Researcher: What surface does this nanobody cover on its target, the HPt domain-containing protein from Arthrobacter sp. MYb227?

The target sequence is: MGYLIMSFSPENVSMAMSTGALDSMVCPGTLDKLAEDLGDEYTSRFVMQFCAMLPTRLSRLEEAMRGINSVAGQDAALSLKSGAFMAGATALAELAEALFRAFRDGLFDHLSELINRAREIGLRSIQILSNRFNE

The starting nanobody is: QVQLQESGGGLVQPGGSLRLSCAASGFISGYFMMRWYRQAPGEEREFVAFILNSIDFTNYADSVKGRFTISRDNGKNTLYLQMNSLKPEDTAVYFCVAVKTRRNKSWGQGTQVTVSS

Modelled complex:
């Protein structure tokens, strides 16, 4: 019994997502820094690839949940977190961390709601990231 | 650089429908998104809708939501704007735009849409 069992209750995840994280879904400075460092074309391709991969990553999470596959779910969640973090999609990255921990800790009863929220936040994040190209 | 040709504009009565087309020279798969803009005389250009090329994700200006639909064919060579329930305030030149980056956009020449009784 070396450590506390970290649990993600629906109330804790819901409260975190409803307070401030949704108001700051995307850090706009992240892509600005990427464009400054690596150029506009690299940044555009990176955002394109992130957007294209999001449905696949969400599908992998759903498949892992349905299959009660902790390892596959952890992998899919870490992949989602890494991409979201690099794109500046900070709310999605935080939710992907929660998904990782839920798969790791075997909290399969909460995964359906977390994945649905990741889909919603992911789509809103794509909208915000895409709006960067409106100007 | 892709070249864009809009078509399908014209004169229509309020409540009518039009379908705009934008033909692209070559494949647009390397472009981030396709967009429709419009510009009425004496006004600034107004965003209408966009569609991402990498996934089927669309977005609309509030003024056209529920009335206009952006789409593309599976070959991604032609962009469409289906415009229903047209109003006089929809009167404008409509432009098709291919966006590669924030600073790299290719514009069509525009097609006139006139909604008048």
């Amino acid at each position: 019994m070396g450590y506390l069992i970290m649990s993600f209750s629906p109330e804790n995840v819901s409260m975190a997502m409803s307070t401030g994280a949704l108001d700051s879904m995307v850090c706009p400075g992240t892509l600005d820094k990427l464009a400054e460092d690596l150029g506009d074309e690299y940044t555009s391709r990176f955002v394109m690839q992130f957007c294209a991969m999001l449905p696949t990553r969400l599908s992998r999470l759903e498949e892992a949940m349905r299959g009660i596959n902790s390892v596959a779910g952890q992998d899919a969640a870490l992949s989602l977190k890494s991409g979201a973090f690099m794109a500046g999609a900070t709310a999605l990255a935080e939710l992907a961390e929660a998904l990782f921990r839920a798969f790791r800790d075997g909290l399969f009863d909460h995964l359906s709601e977390l994945i649905n929220r990741a889909r919603e936040i992911g789509l809103r994040s794509i909208q915000i990231l895409s709006n960067r190209f409106n100007e | 650089q892709v070249q864009l040709q809009e078509s399908g504009g014209g004169l229509v009565q309020p409540g009518g429908s039009l379908r705009l087309s934008c033909a692209a020279s070559g494949f647009i798969s390397g472009y981030f998104m396709m967009r429709w803009y419009r510009q009425a005389p004496g006004e600034e250009r107004e965003f209408v809708a966009f569609i991402l090329n990498s996934i089927d994700f669309t977005n609309y200006a509030d003024s056209v939501k529920g009335r206009f639909t952006i789409s593309r064919d599976n070959g991604k060579n032609t962009l469409y704007l289906q415009m229903n329930s047209l109003k006089p305030e929809d009167t404008a030149v409509y432009f098709c735009v291919a966006v590669k980056t924030r600073r790299n956009k290719s514009w069509g020449q525009g097609t006139q849409v006139t909604v008048s009784s």

Modeller: It covers a mostly helical surface with acidic D32, D40 and E41, a hydrophobic patch around V47, M48 and C51, and a C-terminal stretch from L123 to N134. The structures and outcomes here are all computed, not measured. Numbering runs sequentially along each chain, without an antibody scheme, and each step is compared with the parent sequence, the best design so far.

Researcher: The first step combines binder substitutions Y31→D, S54→F and R103→N. Y31 grazes target M48, S54 brushes target M48, C51 and A52, and R103 forms a salt bridge with target D40. How should this variant rank against the parent sequence?

Modeller: Below it in predicted binding. No reliable pose emerges; losing the salt bridge may contribute, but the three effects cannot be separated.

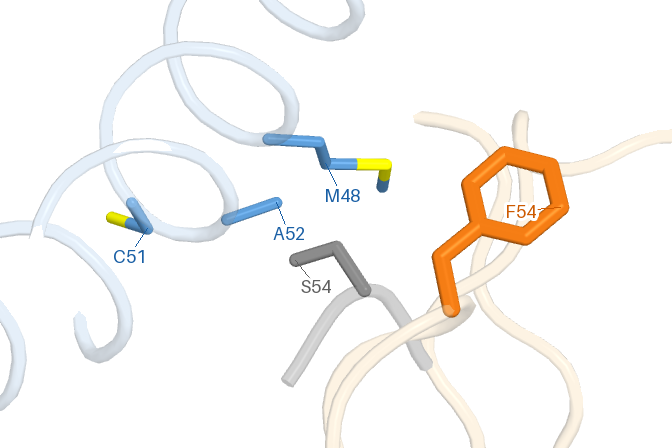
S54→F is shown near target M48, C51 and A52, with the old side chain gray, the new one orange and target residues blue. These views use one predicted model apiece and draw its polar contacts as dashes; the text goes by what most predictions agree on, which may be fewer bonds.

Researcher: G30 in CDR1 only grazes target M48. Is binding lower or higher after G30→N?

Modeller: Higher, by prediction, so N30 joins the parent sequence. Asparagine also just grazes target M48, leaving the gain unexplained by contacts.

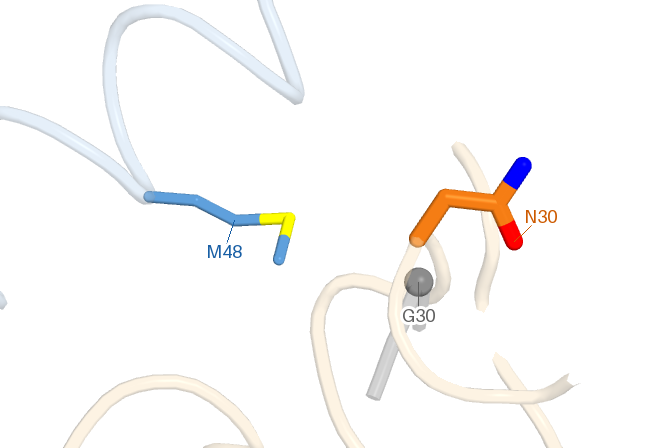
G30→N is shown beside target M48.

Researcher: F32 rests against target V47, M48, S130 and F133, F50 against target S130, and T101 against target D40 and E41. Do F32→V, F50→I and T101→I together affect binding at all?

Modeller: Yes, they greatly weaken predicted binding, and the pose is uncertain. Removing two aromatic rings plausibly leaves gaps.

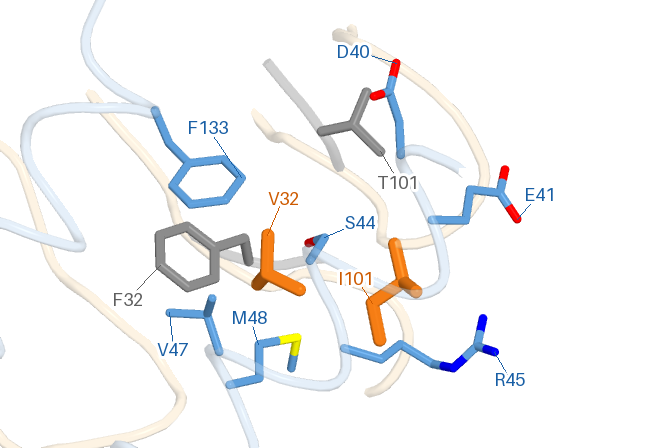
F32→V and T101→I are overlaid on the earlier pose, near target D40, E41, V47, M48 and F133.

Researcher: Next come F32→I, S54→Y and I55→L. F32 has those same contacts, S54 hydrogen-bonds to the backbone of target M48, and I55 touches target C51 and A52. Where does this variant rank?

Modeller: Far below the parent sequence in modelled binding, with no dependable placement. Altered hydrophobic shapes or a lost serine hydrogen bond could be responsible.

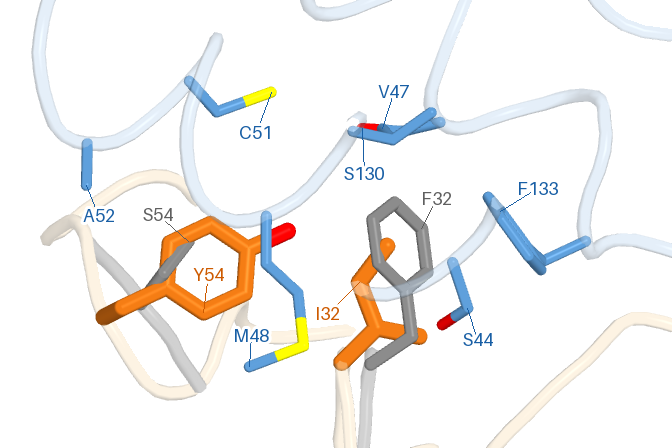
F32→I and S54→Y are shown with target V47, M48, C51 and F133.

Researcher: F57 lies against target I126 and Q127, N59 skims target Q127 and N131, and F32 still covers the hydrophobic patch. Is binding lower or higher after F32→M, F57→V and N59→D?

Modeller: Much higher in the prediction, and all three carry forward. M32 contacts target S44, V47, M48 and N134, V57 meets target L123 and I126, and D59 forms a salt bridge with target R124 while touching Q127. Binder R35 also gains a hydrogen bond to target N131, and binder R102 no longer sits near the like charge of target R132. Flexible packing and better charge pairing probably help, though this step isolates neither.

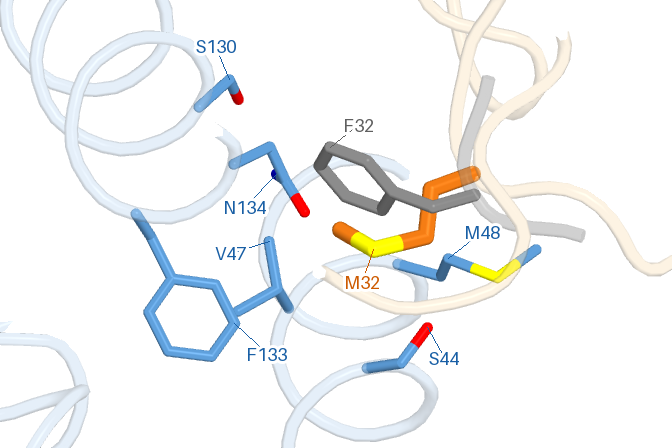
F32→M is shown among target S44, V47, M48, F133 and N134.

Researcher: D59 now pairs with target R124. Does reverting it alone, D59→N, do anything?

Modeller: Yes, it sharply weakens computed binding, leaving no trustworthy pose. Asparagine is similar in size but neutral, which suggests the charge matters.

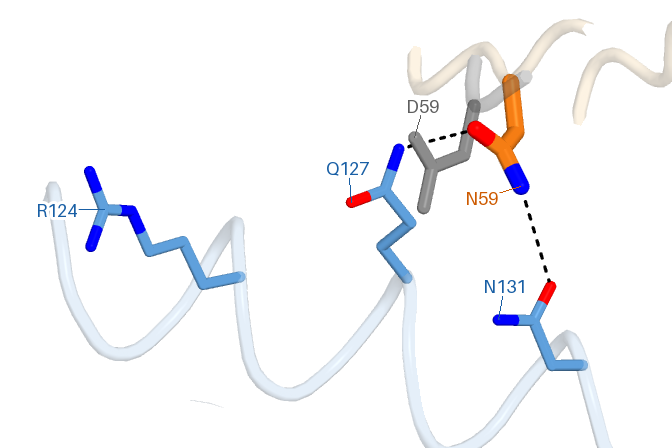
D59→N is shown with target R124, Q127 and N131.

Researcher: L52 touches target C51, I55 touches target C51 and P55, and the K100 backbone hydrogen-bonds to target S44. How does a variant with L52→Y, I55→Y and K100→L rank?

Modeller: Far below the parent sequence in predicted binding. Its placement is unresolved; two tyrosines may crowd the surface around target C51, but no single substitution can be blamed.

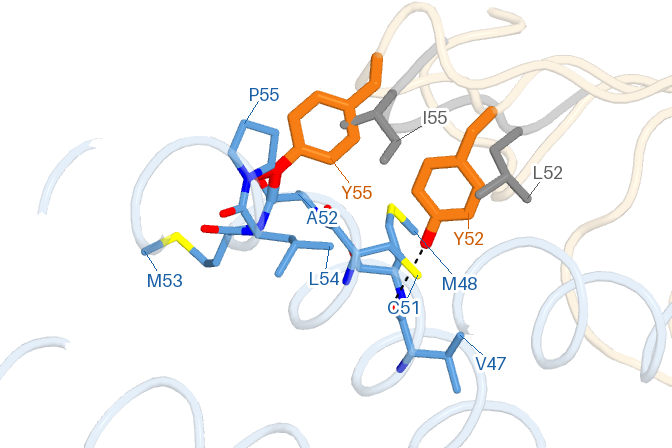
I55→Y and L52→Y are shown near target M48, C51 and P55.

Researcher: Back at D59, which contacts target R124 and Q127, is binding lower or higher after D59→I?

Modeller: Much lower, as modelled, without a settled pose. Isoleucine, like asparagine, cannot form a salt bridge, again pointing to the negative charge.

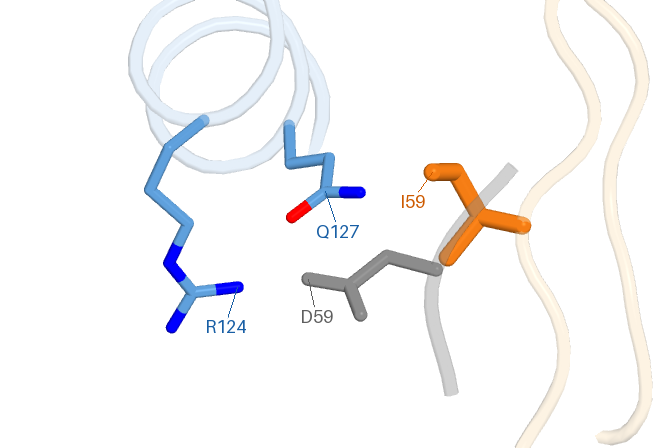
D59→I is shown beside target R124 and Q127.

Researcher: M32 nestles among target S44, V47, M48 and N134. Does restoring the original residue, M32→F, change binding?

Modeller: Yes, predicted binding falls steeply, and no reliable pose remains. In this parent sequence, flexible methionine seems to fit between the target helices better than a rigid ring.

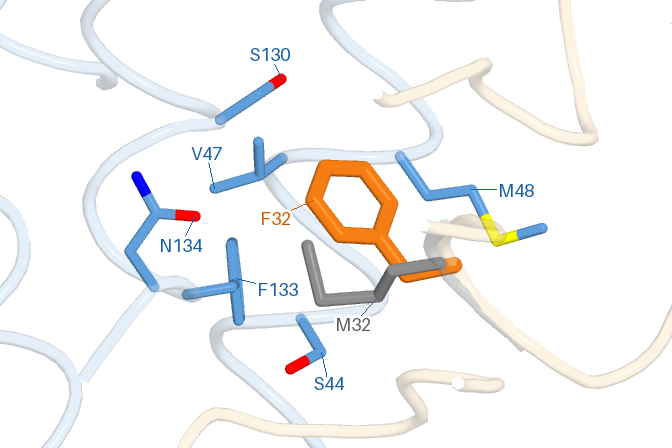
M32→F is shown among target S44, V47, M48 and N134.

Researcher: K105 in CDR3 hydrogen-bonds to the backbone of target N134 and E135. Where does K105→N rank?

Modeller: Far below the parent sequence in expected binding. N105 only brushes target N134, and binder R35 loses its bond to target N131. Binder M32 and M33 lose contact with target N134, though M32 gains target F133. Lysine's reach and charge probably help hold the target's chain end.

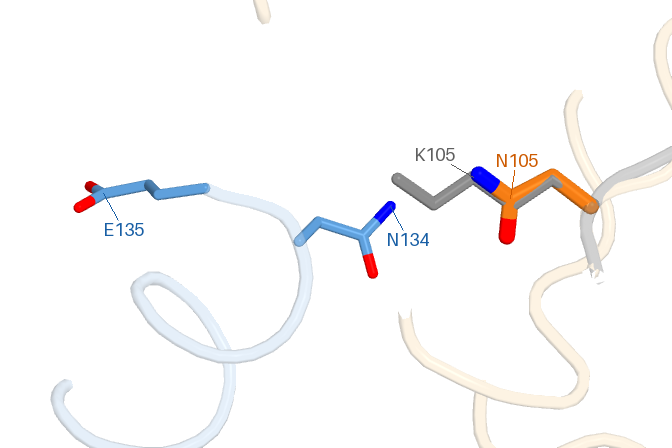
K105→N is shown with target N134 and E135.

Researcher: N30 makes only glancing contact with target M48. Is binding lower or higher after N30→L?

Modeller: Much lower, by prediction, with an uncertain pose. So faint a contact does not explain the drop.

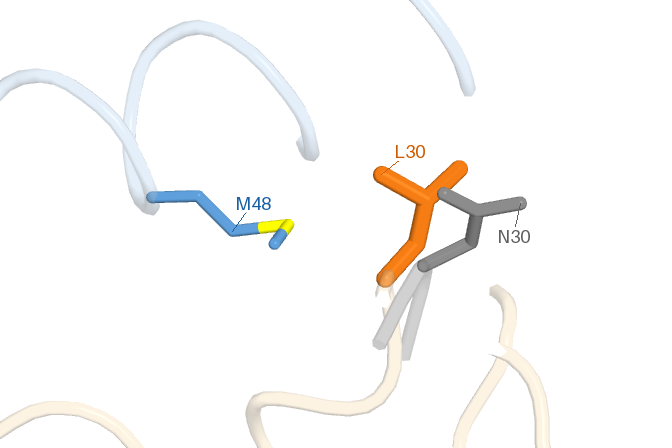
N30→L is overlaid on the earlier pose beside target M48.

Researcher: M33 in CDR1 leans on target S130 and N134. Does M33→Q do anything to binding?

Modeller: Yes, it greatly strengthens predicted binding, and Q33 enters the parent sequence. It keeps the contact with target N134 and hydrogen-bonds to the backbone of target S130. Binder L52 and S54 also gain packing against target S130 and M48, respectively. An amide with about methionine's reach likely suits this polar spot.

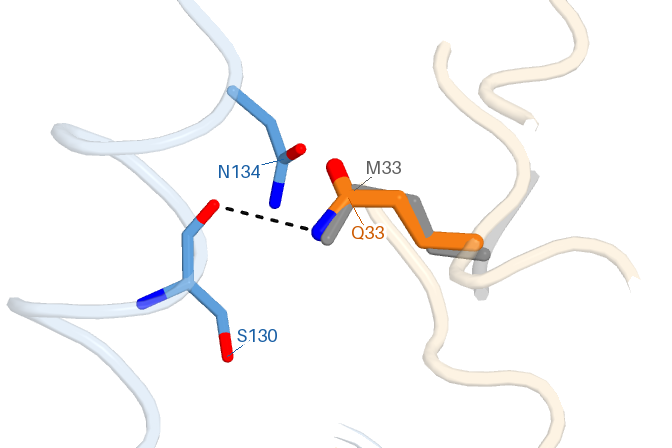
M33→Q is shown with target S130 and N134.

Researcher: The next step combines M32→F, Q33→M and T101→S. M32 touches target S44, V47, M48, F133 and N134, Q33 bonds to target S130, and T101 meets target D40 and E41. How does it rank?

Modeller: Far below the parent sequence in computed binding, with no credible pose. The two reversions could account for that, so the effect of serine is unknown.

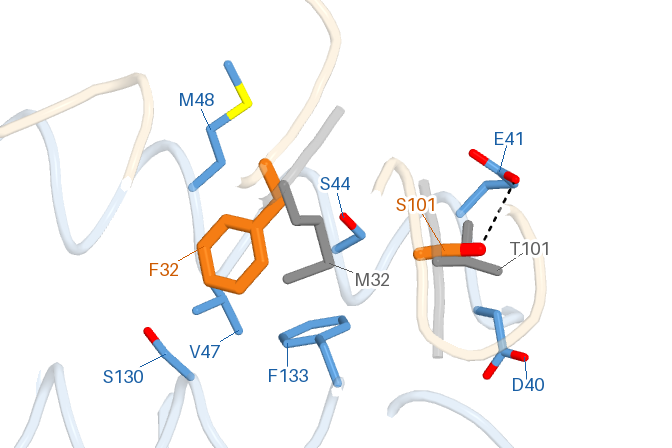
M32→F and T101→S are shown near target D40, E41, V47, M48 and F133.

Researcher: With T101 in CDR3 against target D40 and E41, is binding lower or higher after T101→Y alone?

Modeller: Lower, as predicted. Tyrosine keeps both contacts, but the backbone hydrogen bond to target S44 passes from binder K100 to R102, and binder K65 approaches the like-charged target R124. The larger ring may shift how the binder sits.

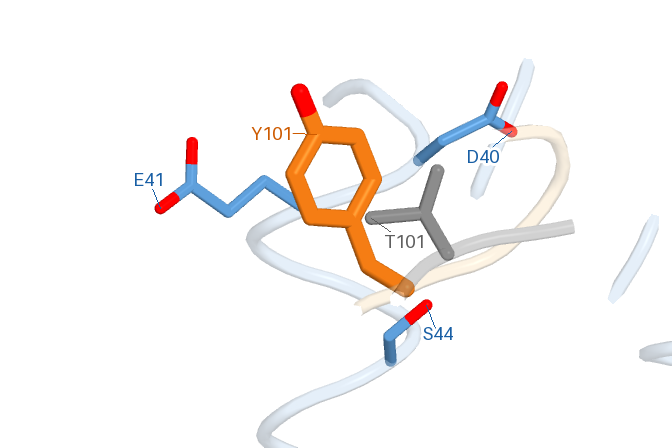
T101→Y is shown with target D40, E41 and S44.

Researcher: R103 forms a salt bridge with target D40. Does R103→Y make any difference?

Modeller: Yes, it weakens modelled binding. Tyrosine still lies against target D40, but packing apparently cannot replace the charge pair.

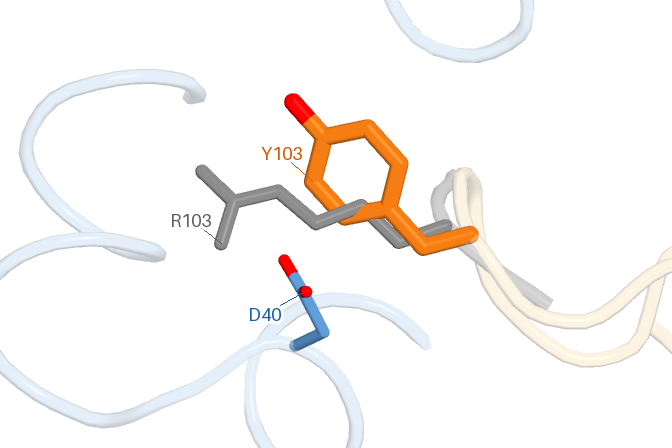
R103→Y is shown beside target D40.

Researcher: M32 spans from target S44, V47 and M48 to F133 and N134. Where does M32→L rank?

Modeller: Below the parent sequence in predicted binding. Leucine keeps target S44, V47 and M48 but loses F133 and N134, and binder S54 loses its hydrogen bond to target M48. The shorter, branched side chain seems unable to bridge both helices.

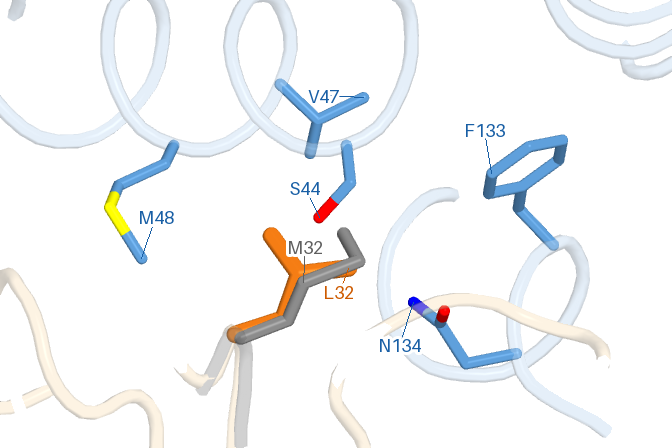
M32→L is shown among target S44, V47, M48, F133 and N134.

Researcher: Y31 skims target M48, V99 touches target N134, and T101 meets target D40 and E41. Is binding lower or higher after Y31→M, V99→T and T101→I?

Modeller: Much lower in the prediction. Without a dependable pose or these substitutions taken singly, the cause stays open.

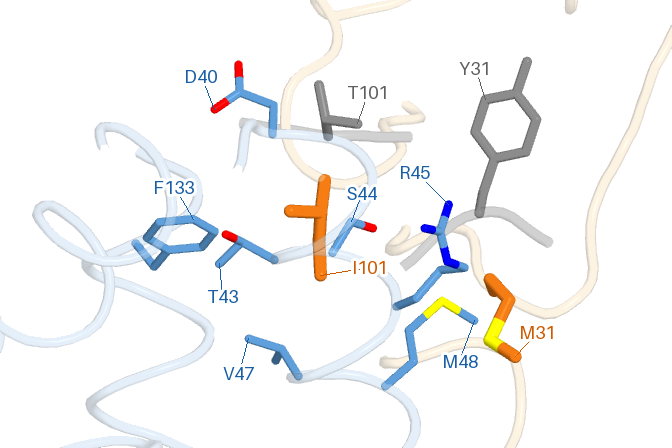
T101→I and Y31→M are overlaid on the earlier pose, near target D40, S44 and M48.

Researcher: N30 still just grazes target M48. Does N30→G do anything at all?

Modeller: Not really; predicted binding is about the same, and N30 stays. Glycine grazes the same residue, while binder L52 loses contact with target S130. Asparagine's earlier advantage may depend on the surrounding sequence.

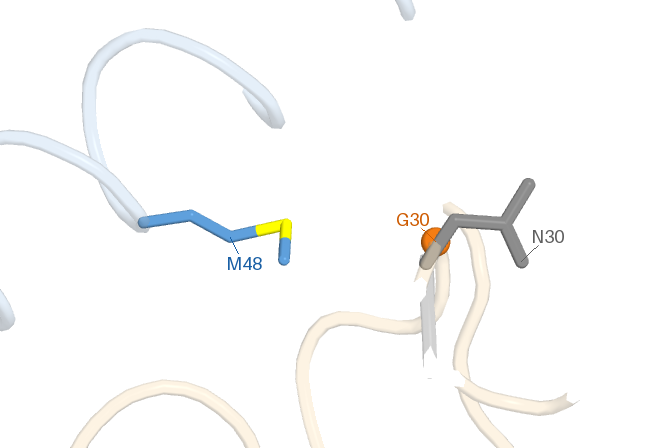
N30→G is shown beside target M48.

Researcher: Which design comes out best overall?

Modeller: The one carrying G30→N, F32→M, M33→Q, F57→V and N59→D. Its predicted binding is far above that of the start, and its interface is modelled with confidence.

Its sequence is: QVQLQESGGGLVQPGGSLRLSCAASGFISNYMQMRWYRQAPGEEREFVAFILNSIDVTDYADSVKGRFTISRDNGKNTLYLQMNSLKPEDTAVYFCVAVKTRRNKSWGQGTQVTVSS

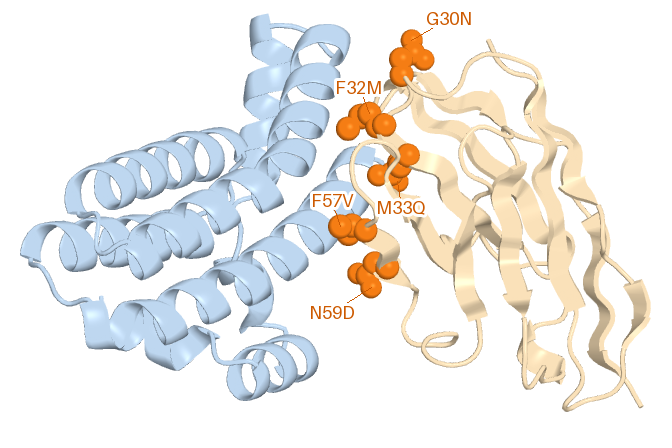
The whole final complex is shown with the target pale blue, the binder pale orange and side chains that differ from the start as orange spheres.

Researcher: What does this target want from a binder?

Modeller: In CDR1, the predictions favor a long, flexible hydrophobic side chain at 32, with methionine reaching from target V47 and M48 to F133, and a hydrogen-bonding glutamine at 33 for the backbone of target S130. Around these they favor complementary charges: aspartate at binder position 59 for target R124, arginine at 103 for target D40, and lysine at 105 for the backbone at the target's end. The best design also keeps modest side chains at binder positions 52, 54 and 55 against target M48, C51 and P55, though these are only varied in combinations.

In this setting, the predictions argue against removing those charges, against phenylalanine or leucine at binder position 32, and against leucine at 30 or tyrosine at 101.